The target is the lipoyl-binding domain-containing protein from Anaerolineae bacterium, and the binder is a nanobody.

Target sequence: MAELKSVRLVNLHPRMDDSVLIDWLKQEGDLVRCGESLYIVETRKGVFEVPSEFDGRIARLLVGRGASVVPGQELALIELVA

Starting nanobody: QVQLVESGGGLVQAGGSLRLSCAASGRTFSRYSMGWFRQAPGKEREFVAAIISSGSFTYYADSVKGRFTISRDNAKNTVYLQMNSLKPEDTAVYYCAARGGFGGLNDPDDYAYWGQGTQVTVSS

Co-folded model of the target and the binder:
Amino acid sequence: MAELKSVRLVNLHPRMDDSVLIDWLKQEGDLVRCGESLYIVETRKGVFEVPSEFDGRIARLLVGRGASVVPGQELALIELVA
Amino acid sequence: QVQLVESGGGLVQAGGSLRLSCAASGRTFSRYSMGWFRQAPGKEREFVAAIISSGSFTYYADSVKGRFTISRDNAKNTVYLQMNSLKPEDTAVYYCAARGGFGGLNDPDDYAYWGQGTQVTVSS
């Protein structure tokens, strides 16, 4: 049985506040490797390319392009692969 | 490891155009996000433009939006900066940089590999 992991928006810099998810670089069903770029987020300090922390398959994308997001918010679910 | 070599700099009149190239050597160029930065005498290095490894997302400093275009050709291991409508304040040494991990596209501290720079001088 596959284990699901939450992808949460981490603090990318001190005093990070409301941010915008600019784009997903992967789609539901895609494989992603740890360290591979997964999404682009814009904060007050700039634009960040954020990698996956997991090896797995994108099970769900929970927020859409252009959505307001906050640190700690669940952005996606990844099904871990062995 | 990647080595970066910029070219295409020179002297140009205000309103003119230049195209900078950055040739990368080394394996896996296609895995690096690339950026252009510039530094004028007596100023801190500033962000100009970035393009992610796939080429599908670009990001520009406000001072160059609409005038500069970053692009990449992964088959040729090259990133470009097309600079149009040049202004005297664009005068600087332009640096190509590469980043292989996550981080800010506009933060020079997140870029691990740097070229030696190419001078761009815009006369009034």

Every structure here is a computed model, and every effect reported is read from a structure prediction model's own judgment of the interface, not from an experiment. Residues are numbered sequentially along each chain, not by an antibody scheme.

## Round 1: G101K and G104A

Two CDR3 substitutions arrive together, and the pair is predicted to help binding. It becomes the current lead. In the start, the binder's Gly101 has no steady contact and Gly104 only grazes the target's Val47 and Phe48. Afterwards Lys101 lies against the target's Glu49 and Ala104 rests on Phe48, while the binder's Phe57 loses its contact with Val47. Opposite charges at Lys101 and a little nonpolar surface at Ala104 probably both suit their neighbors, but the round can't say which matters more.

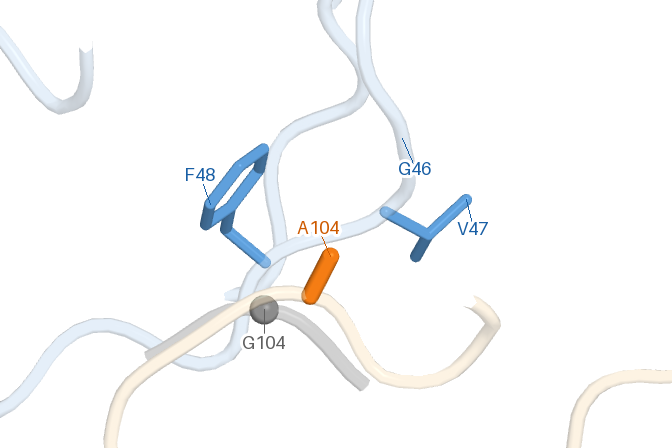
Close-up of G104A with the target's Gly46, Val47 and Phe48; the old side chain is gray, the new one orange and the target's residues blue. Throughout, dashed lines are the polar contacts of just the one model drawn; the text goes by what most predictions agree on, which may be fewer bonds.

## Round 2: L105G

The L105G variant, modelled in complex with the target, is seemingly a far weaker binder, so the lead stands. In CDR3, the binder's Leu105 pairs backbone to backbone with the target's Val47 and also lays its side chain on that valine. With Gly105 the model offers no pose reliable enough to read. Glycine has no side chain to cover Val47, which is a likely part of the loss.

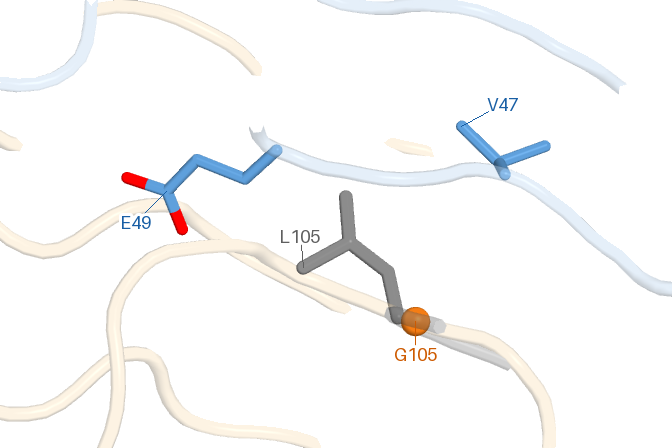
Close-up of L105G, laid onto the earlier design's pose, with the target's Val47 and Glu49.

## Round 3: R99K

Versus the current lead, R99K is predicted to bind better, and it is carried forward. The binder's Arg99, in CDR3, forms a salt bridge with the target's Glu49. Lys99 keeps the positive charge but makes no steady contact, so a salt bridge disappears from a design that ranks higher. The one recorded gain is nearby, where the binder's Phe102 now rests on the target's Phe48. That aromatic, nonpolar contact may help, though the contacts don't fully explain the result.

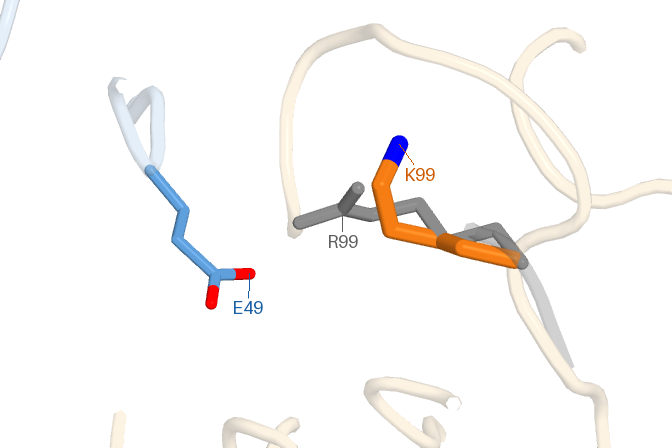
Close-up of R99K with the target's Glu49.

## Round 4: A104M

The A104M change is predicted to hurt binding, and Ala104 stays. In the lead, this small CDR3 residue sits against the target's Gly46 and Phe48. Met104 keeps Phe48 but trades Gly46 for Lys45. Around it, the binder's Gly103 gains a backbone pairing with the target's Glu49, while Phe102 loses both Leu12 and Phe48. The longer side chain probably takes more room than this spot allows without disturbing Phe102.

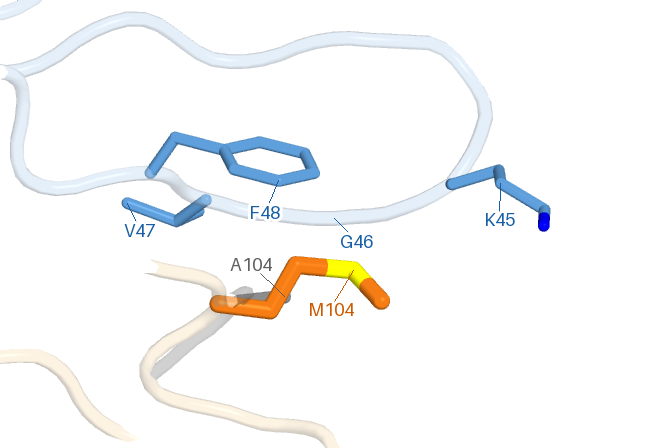
Close-up of A104M with the target's Lys45, Gly46, Val47 and Phe48.

## Round 5: G103L

The G103L variant, modelled in complex with the target, is seemingly a weaker binder, and it is set aside. The binder's Gly103, in CDR3, only skims the target's Val47 and Phe48. Leu103 adds a light touch on Glu49 and little else. Meanwhile its neighbors slip: Phe102 leaves the target's Phe48, and Ala104 leaves Gly46. The added bulk seems to cost more next door than it earns itself.

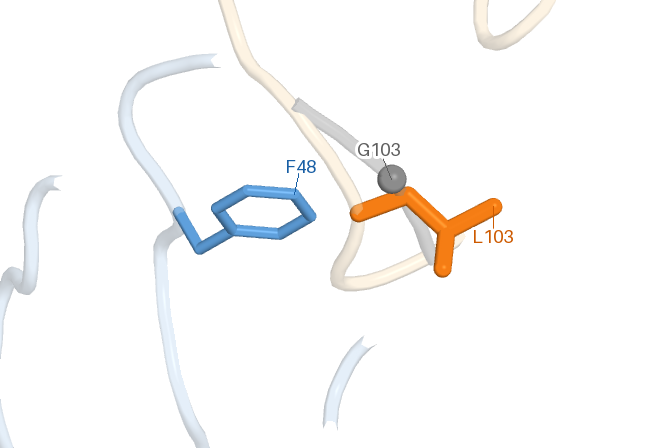
Close-up of G103L with the target's Phe48.

## Round 6: I52K

Versus the current lead, I52K is predicted to bind far worse, and Ile52 is kept. This CDR2 residue lies against the target's Leu25 and Glu49. With Lys52 in its place, no trustworthy pose emerges, so there are no new contacts to compare. A lysine could in principle attract Glu49, but its charge is a poor match for Leu25, which may be why the exchange fails in the model.

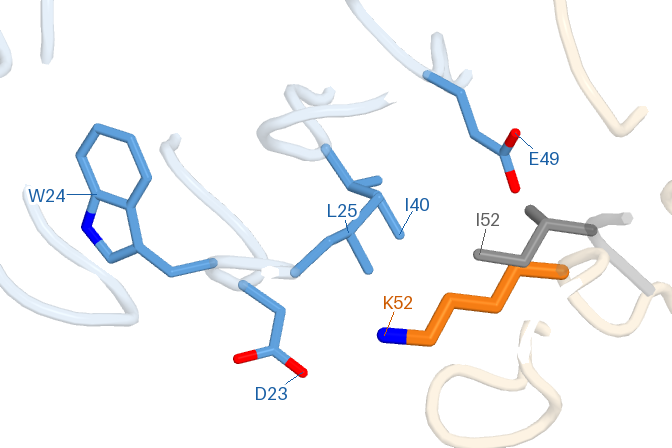
Close-up of I52K with the target's Asp23, Trp24, Leu25, Ile40 and Glu49.

## Round 7: L105D

The L105D change is predicted to hurt binding badly, and the lead is unchanged. By now the only steady contact listed for the binder's Leu105 is its backbone pairing with the target's Val47. Asp105 leaves the model without a dependable pose. A charged side chain next to a valine is an unfavorable match, and that is the likeliest reason.

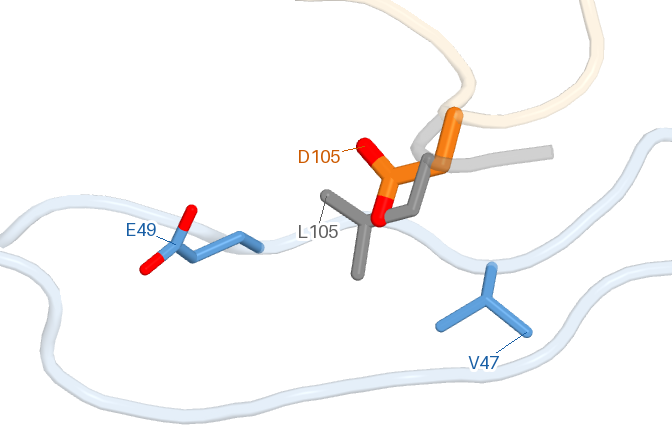
Close-up of L105D with the target's Val47 and Glu49.

## Round 8: L105T

The L105T variant, modelled in complex with the target, is seemingly a far weaker binder, and Leu105 remains. This time there is a pose to read, and it is a puzzling one. Thr105 keeps the backbone pairing with the target's Val47, and its side chain adds a hydrogen bond to that residue's backbone. The only recorded loss is the binder's Ala104 coming off Gly46. Threonine is smaller and more polar than leucine, which may matter here, but the contacts alone don't account for so large a drop.

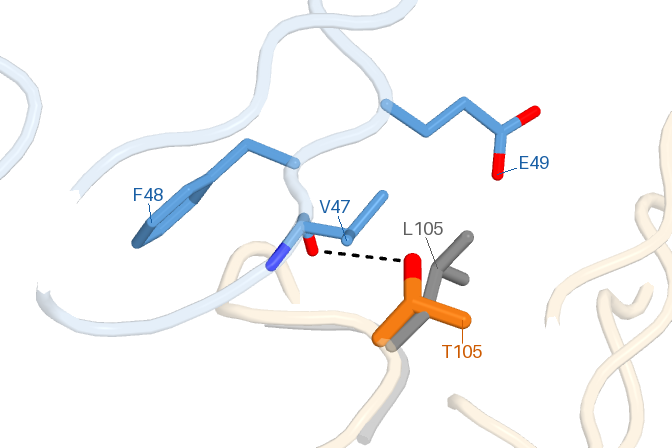
Close-up of L105T with the target's Val47, Phe48 and Glu49.

## Round 9: F57Y

Versus the current lead, F57Y is predicted to bind worse, so Phe57 stays. This CDR2 residue rests on the target's Ile22 and Ile40, two nonpolar strand residues. Tyr57 touches the same pair, so the contact list shows no difference. What does change is the added hydroxyl, a polar group that probably sits less comfortably among isoleucines.

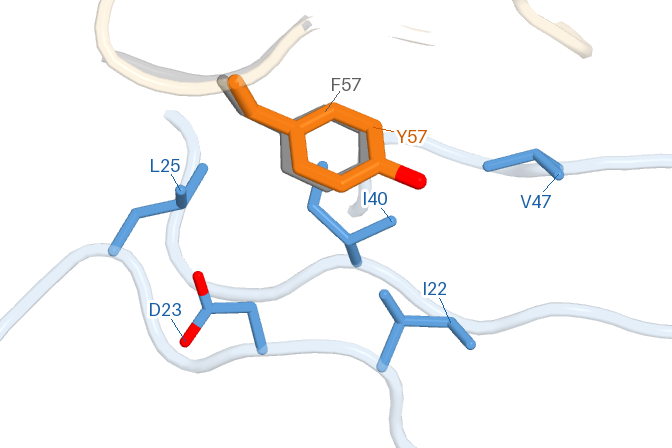
Close-up of F57Y with the target's Ile22, Asp23, Leu25, Ile40 and Val47.

## Round 10: F57M

The F57M change is predicted to hurt binding severely, and it is dropped. The binder's Met57 still reaches the target's Ile40, but its other contact moves from Ile22 to Asp23. Methionine is nonpolar yet lacks an aromatic ring. Its larger predicted penalty than tyrosine's suggests that the ring matters here as well as the greasiness.

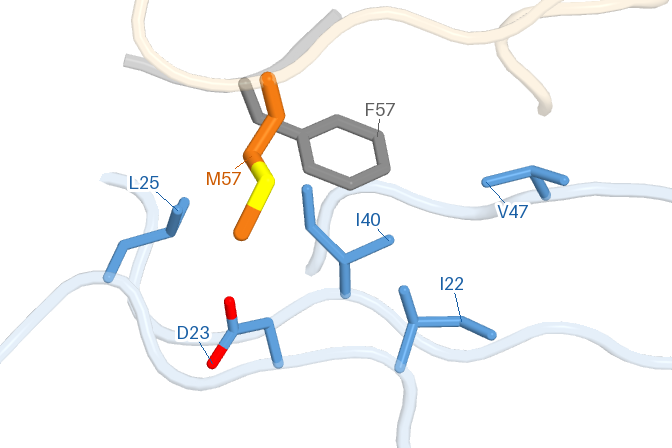
Close-up of F57M with the target's Ile22, Asp23, Leu25, Ile40 and Val47.

## Round 11: G103F

The G103F variant, modelled in complex with the target, is seemingly a weaker binder, and Gly103 is retained. Like leucine before it, Phe103 only brushes the target's Val47, Phe48 and Glu49. The binder's Lys101 does settle against Glu49, but Phe102 again loses Phe48 and Ala104 again loses Gly46. A bulky side chain at 103 once more appears to come at the neighbors' expense.

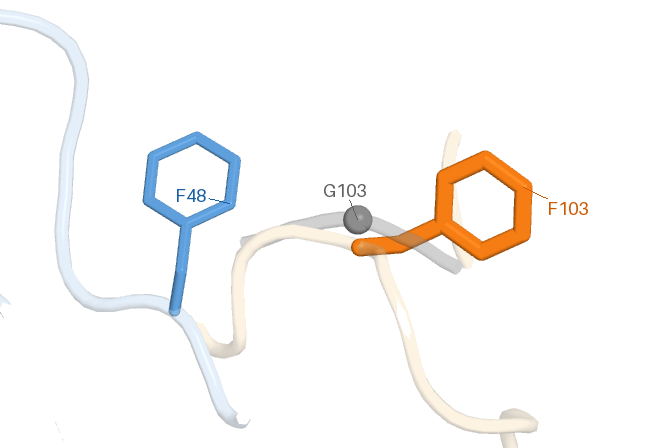
Close-up of G103F with the target's Phe48.

## Round 12: N106I

Versus the current lead, N106I is predicted to bind far worse, and Asn106 is kept. In CDR3, the side chain of this asparagine makes a hydrogen bond to the backbone of the target's Val47. Ile106 leaves no pose the model can stand behind. An isoleucine side chain can't form hydrogen bonds, so losing that link is a plausible cause.

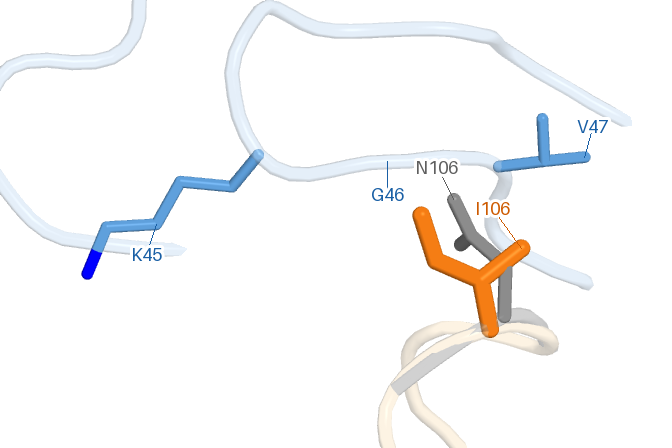
Close-up of N106I with the target's Lys45, Gly46 and Val47.

## Round 13: I52A and F57Y

Together, the I52A and F57Y changes are predicted to hurt binding greatly, and neither is carried forward. The binder's Ala52 barely meets the target's Glu49 and no longer reaches Leu25. Tyr57 holds Ile22 and Ile40 and adds Val47. There are other gains: the backbone of the binder's Ser53 hydrogen-bonds to Glu49, and Phe102 reaches Val50. None of this rescues the design. F57Y alone fared less badly, so the smaller Ala52 probably adds to the damage.

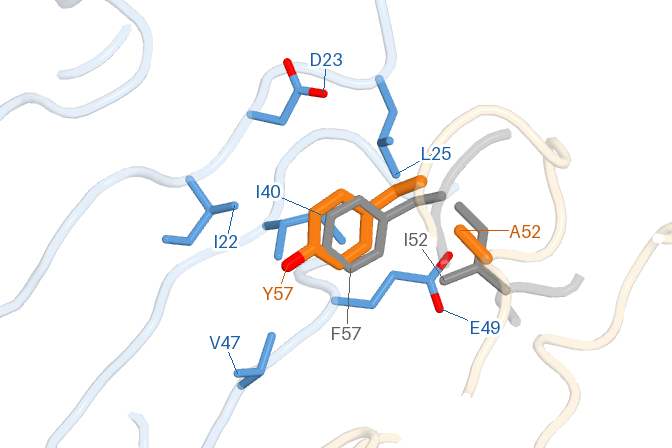
Close-up of F57Y and I52A with the target's Ile22, Asp23, Leu25, Ile40, Val47 and Glu49.

## Round 14: I52Y

The I52Y variant, modelled in complex with the target, is seemingly a far weaker binder, and Ile52 holds its place. The binder's isoleucine covers the target's Leu25 and Glu49; Tyr52 yields no pose worth interpreting. Tyrosine is bigger than isoleucine and carries a polar hydroxyl, and either trait could be the problem.

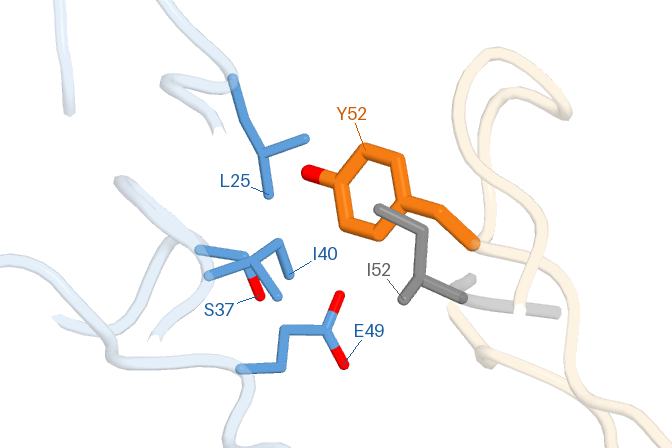
Close-up of I52Y with the target's Leu25, Ser37, Ile40 and Glu49.

## Round 15: S33Y

Versus the current lead, S33Y is predicted to bind worse, and Ser33 stays. This CDR1 residue hydrogen-bonds to the target's Glu49, and Tyr33 does too. The differences lie around it. The binder's Ile52 loses Leu25, Phe57 swaps Ile22 for Leu25, and Phe102 loses Leu12, while Asn106 gains a contact with Val47. The much larger side chain probably unsettles a well-arranged neighborhood.

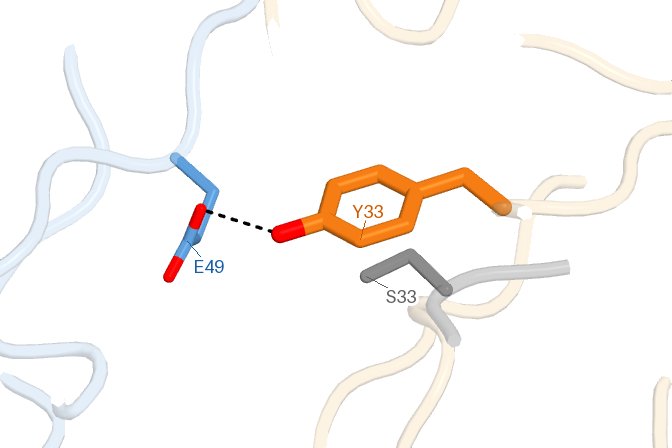
Close-up of S33Y with the target's Glu49.

## Round 16: Y59L

The Y59L change is predicted to help binding, and it becomes the new lead. The binder's Tyr59, in CDR2, rests on the target's Val47, and Leu59 rests on the same residue. The contact list is unchanged, so the reason has to be tentative: a fully nonpolar side chain may suit valine better than one with a hydroxyl.

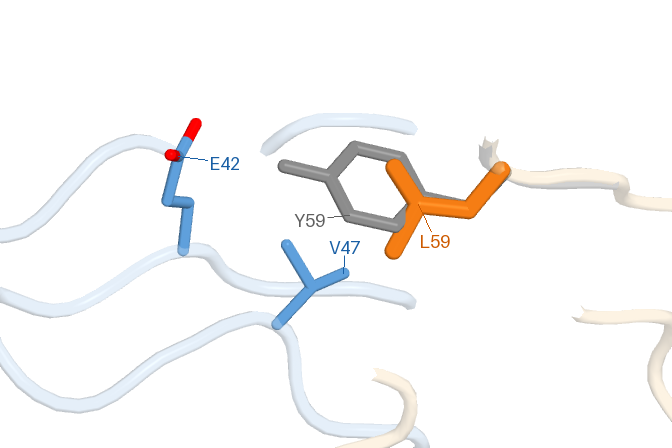
Close-up of Y59L with the target's Glu42 and Val47.

## What this target wants from a binder

The overall best design is the one from the last round, combining G101K, G104A, R99K and Y59L. It is predicted to bind far better than the start.

Final nanobody: QVQLVESGGGLVQAGGSLRLSCAASGRTFSRYSMGWFRQAPGKEREFVAAIISSGSFTLYADSVKGRFTISRDNAKNTVYLQMNSLKPEDTAVYYCAAKGKFGALNDPDDYAYWGQGTQVTVSS

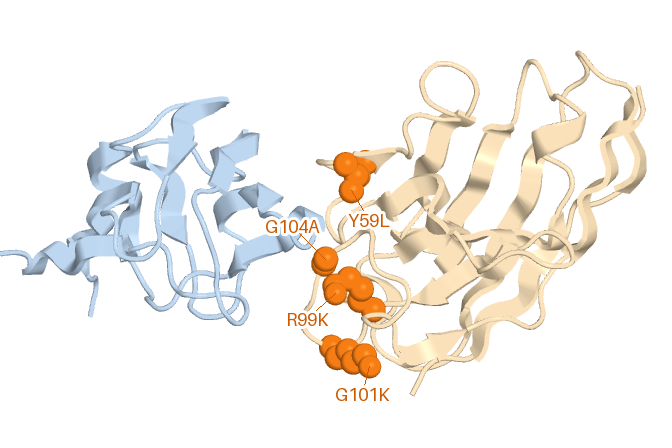
The whole final complex, with the target pale blue, the binder pale orange and the side chains that differ from the start shown as orange spheres.

In CDR2, the predictions favor nonpolar side chains of the right shape. Position 57 wants phenylalanine, over the target's Ile22 and Ile40; both a polar ring and a ringless side chain fall short. Position 52 wants isoleucine, against Leu25 and Glu49, and lysine and tyrosine both do much worse. Alanine looks poor too, though it was tried only alongside F57Y. At 59, leucine is favored over tyrosine against Val47.

In CDR3, Leu105 and Asn106 hold on to Val47. The predictions favor keeping leucine over glycine, aspartate or threonine, and keeping asparagine's hydrogen-bonding side chain over isoleucine. Position 103 is best left as glycine, and 104 is better small than long: alanine outranks methionine. Its advantage over glycine is less certain, because G104A came together with G101K. Phe102, never varied, sits on Leu12 and Phe48 in the final model, and crowding nearby tends to cost it contacts.

Glu49 invites positive charge, but a visible salt bridge isn't essential, since lysine outranks arginine at 99. Serine at 33 already makes its hydrogen bond to Glu49, and a bulkier tyrosine there is not favored.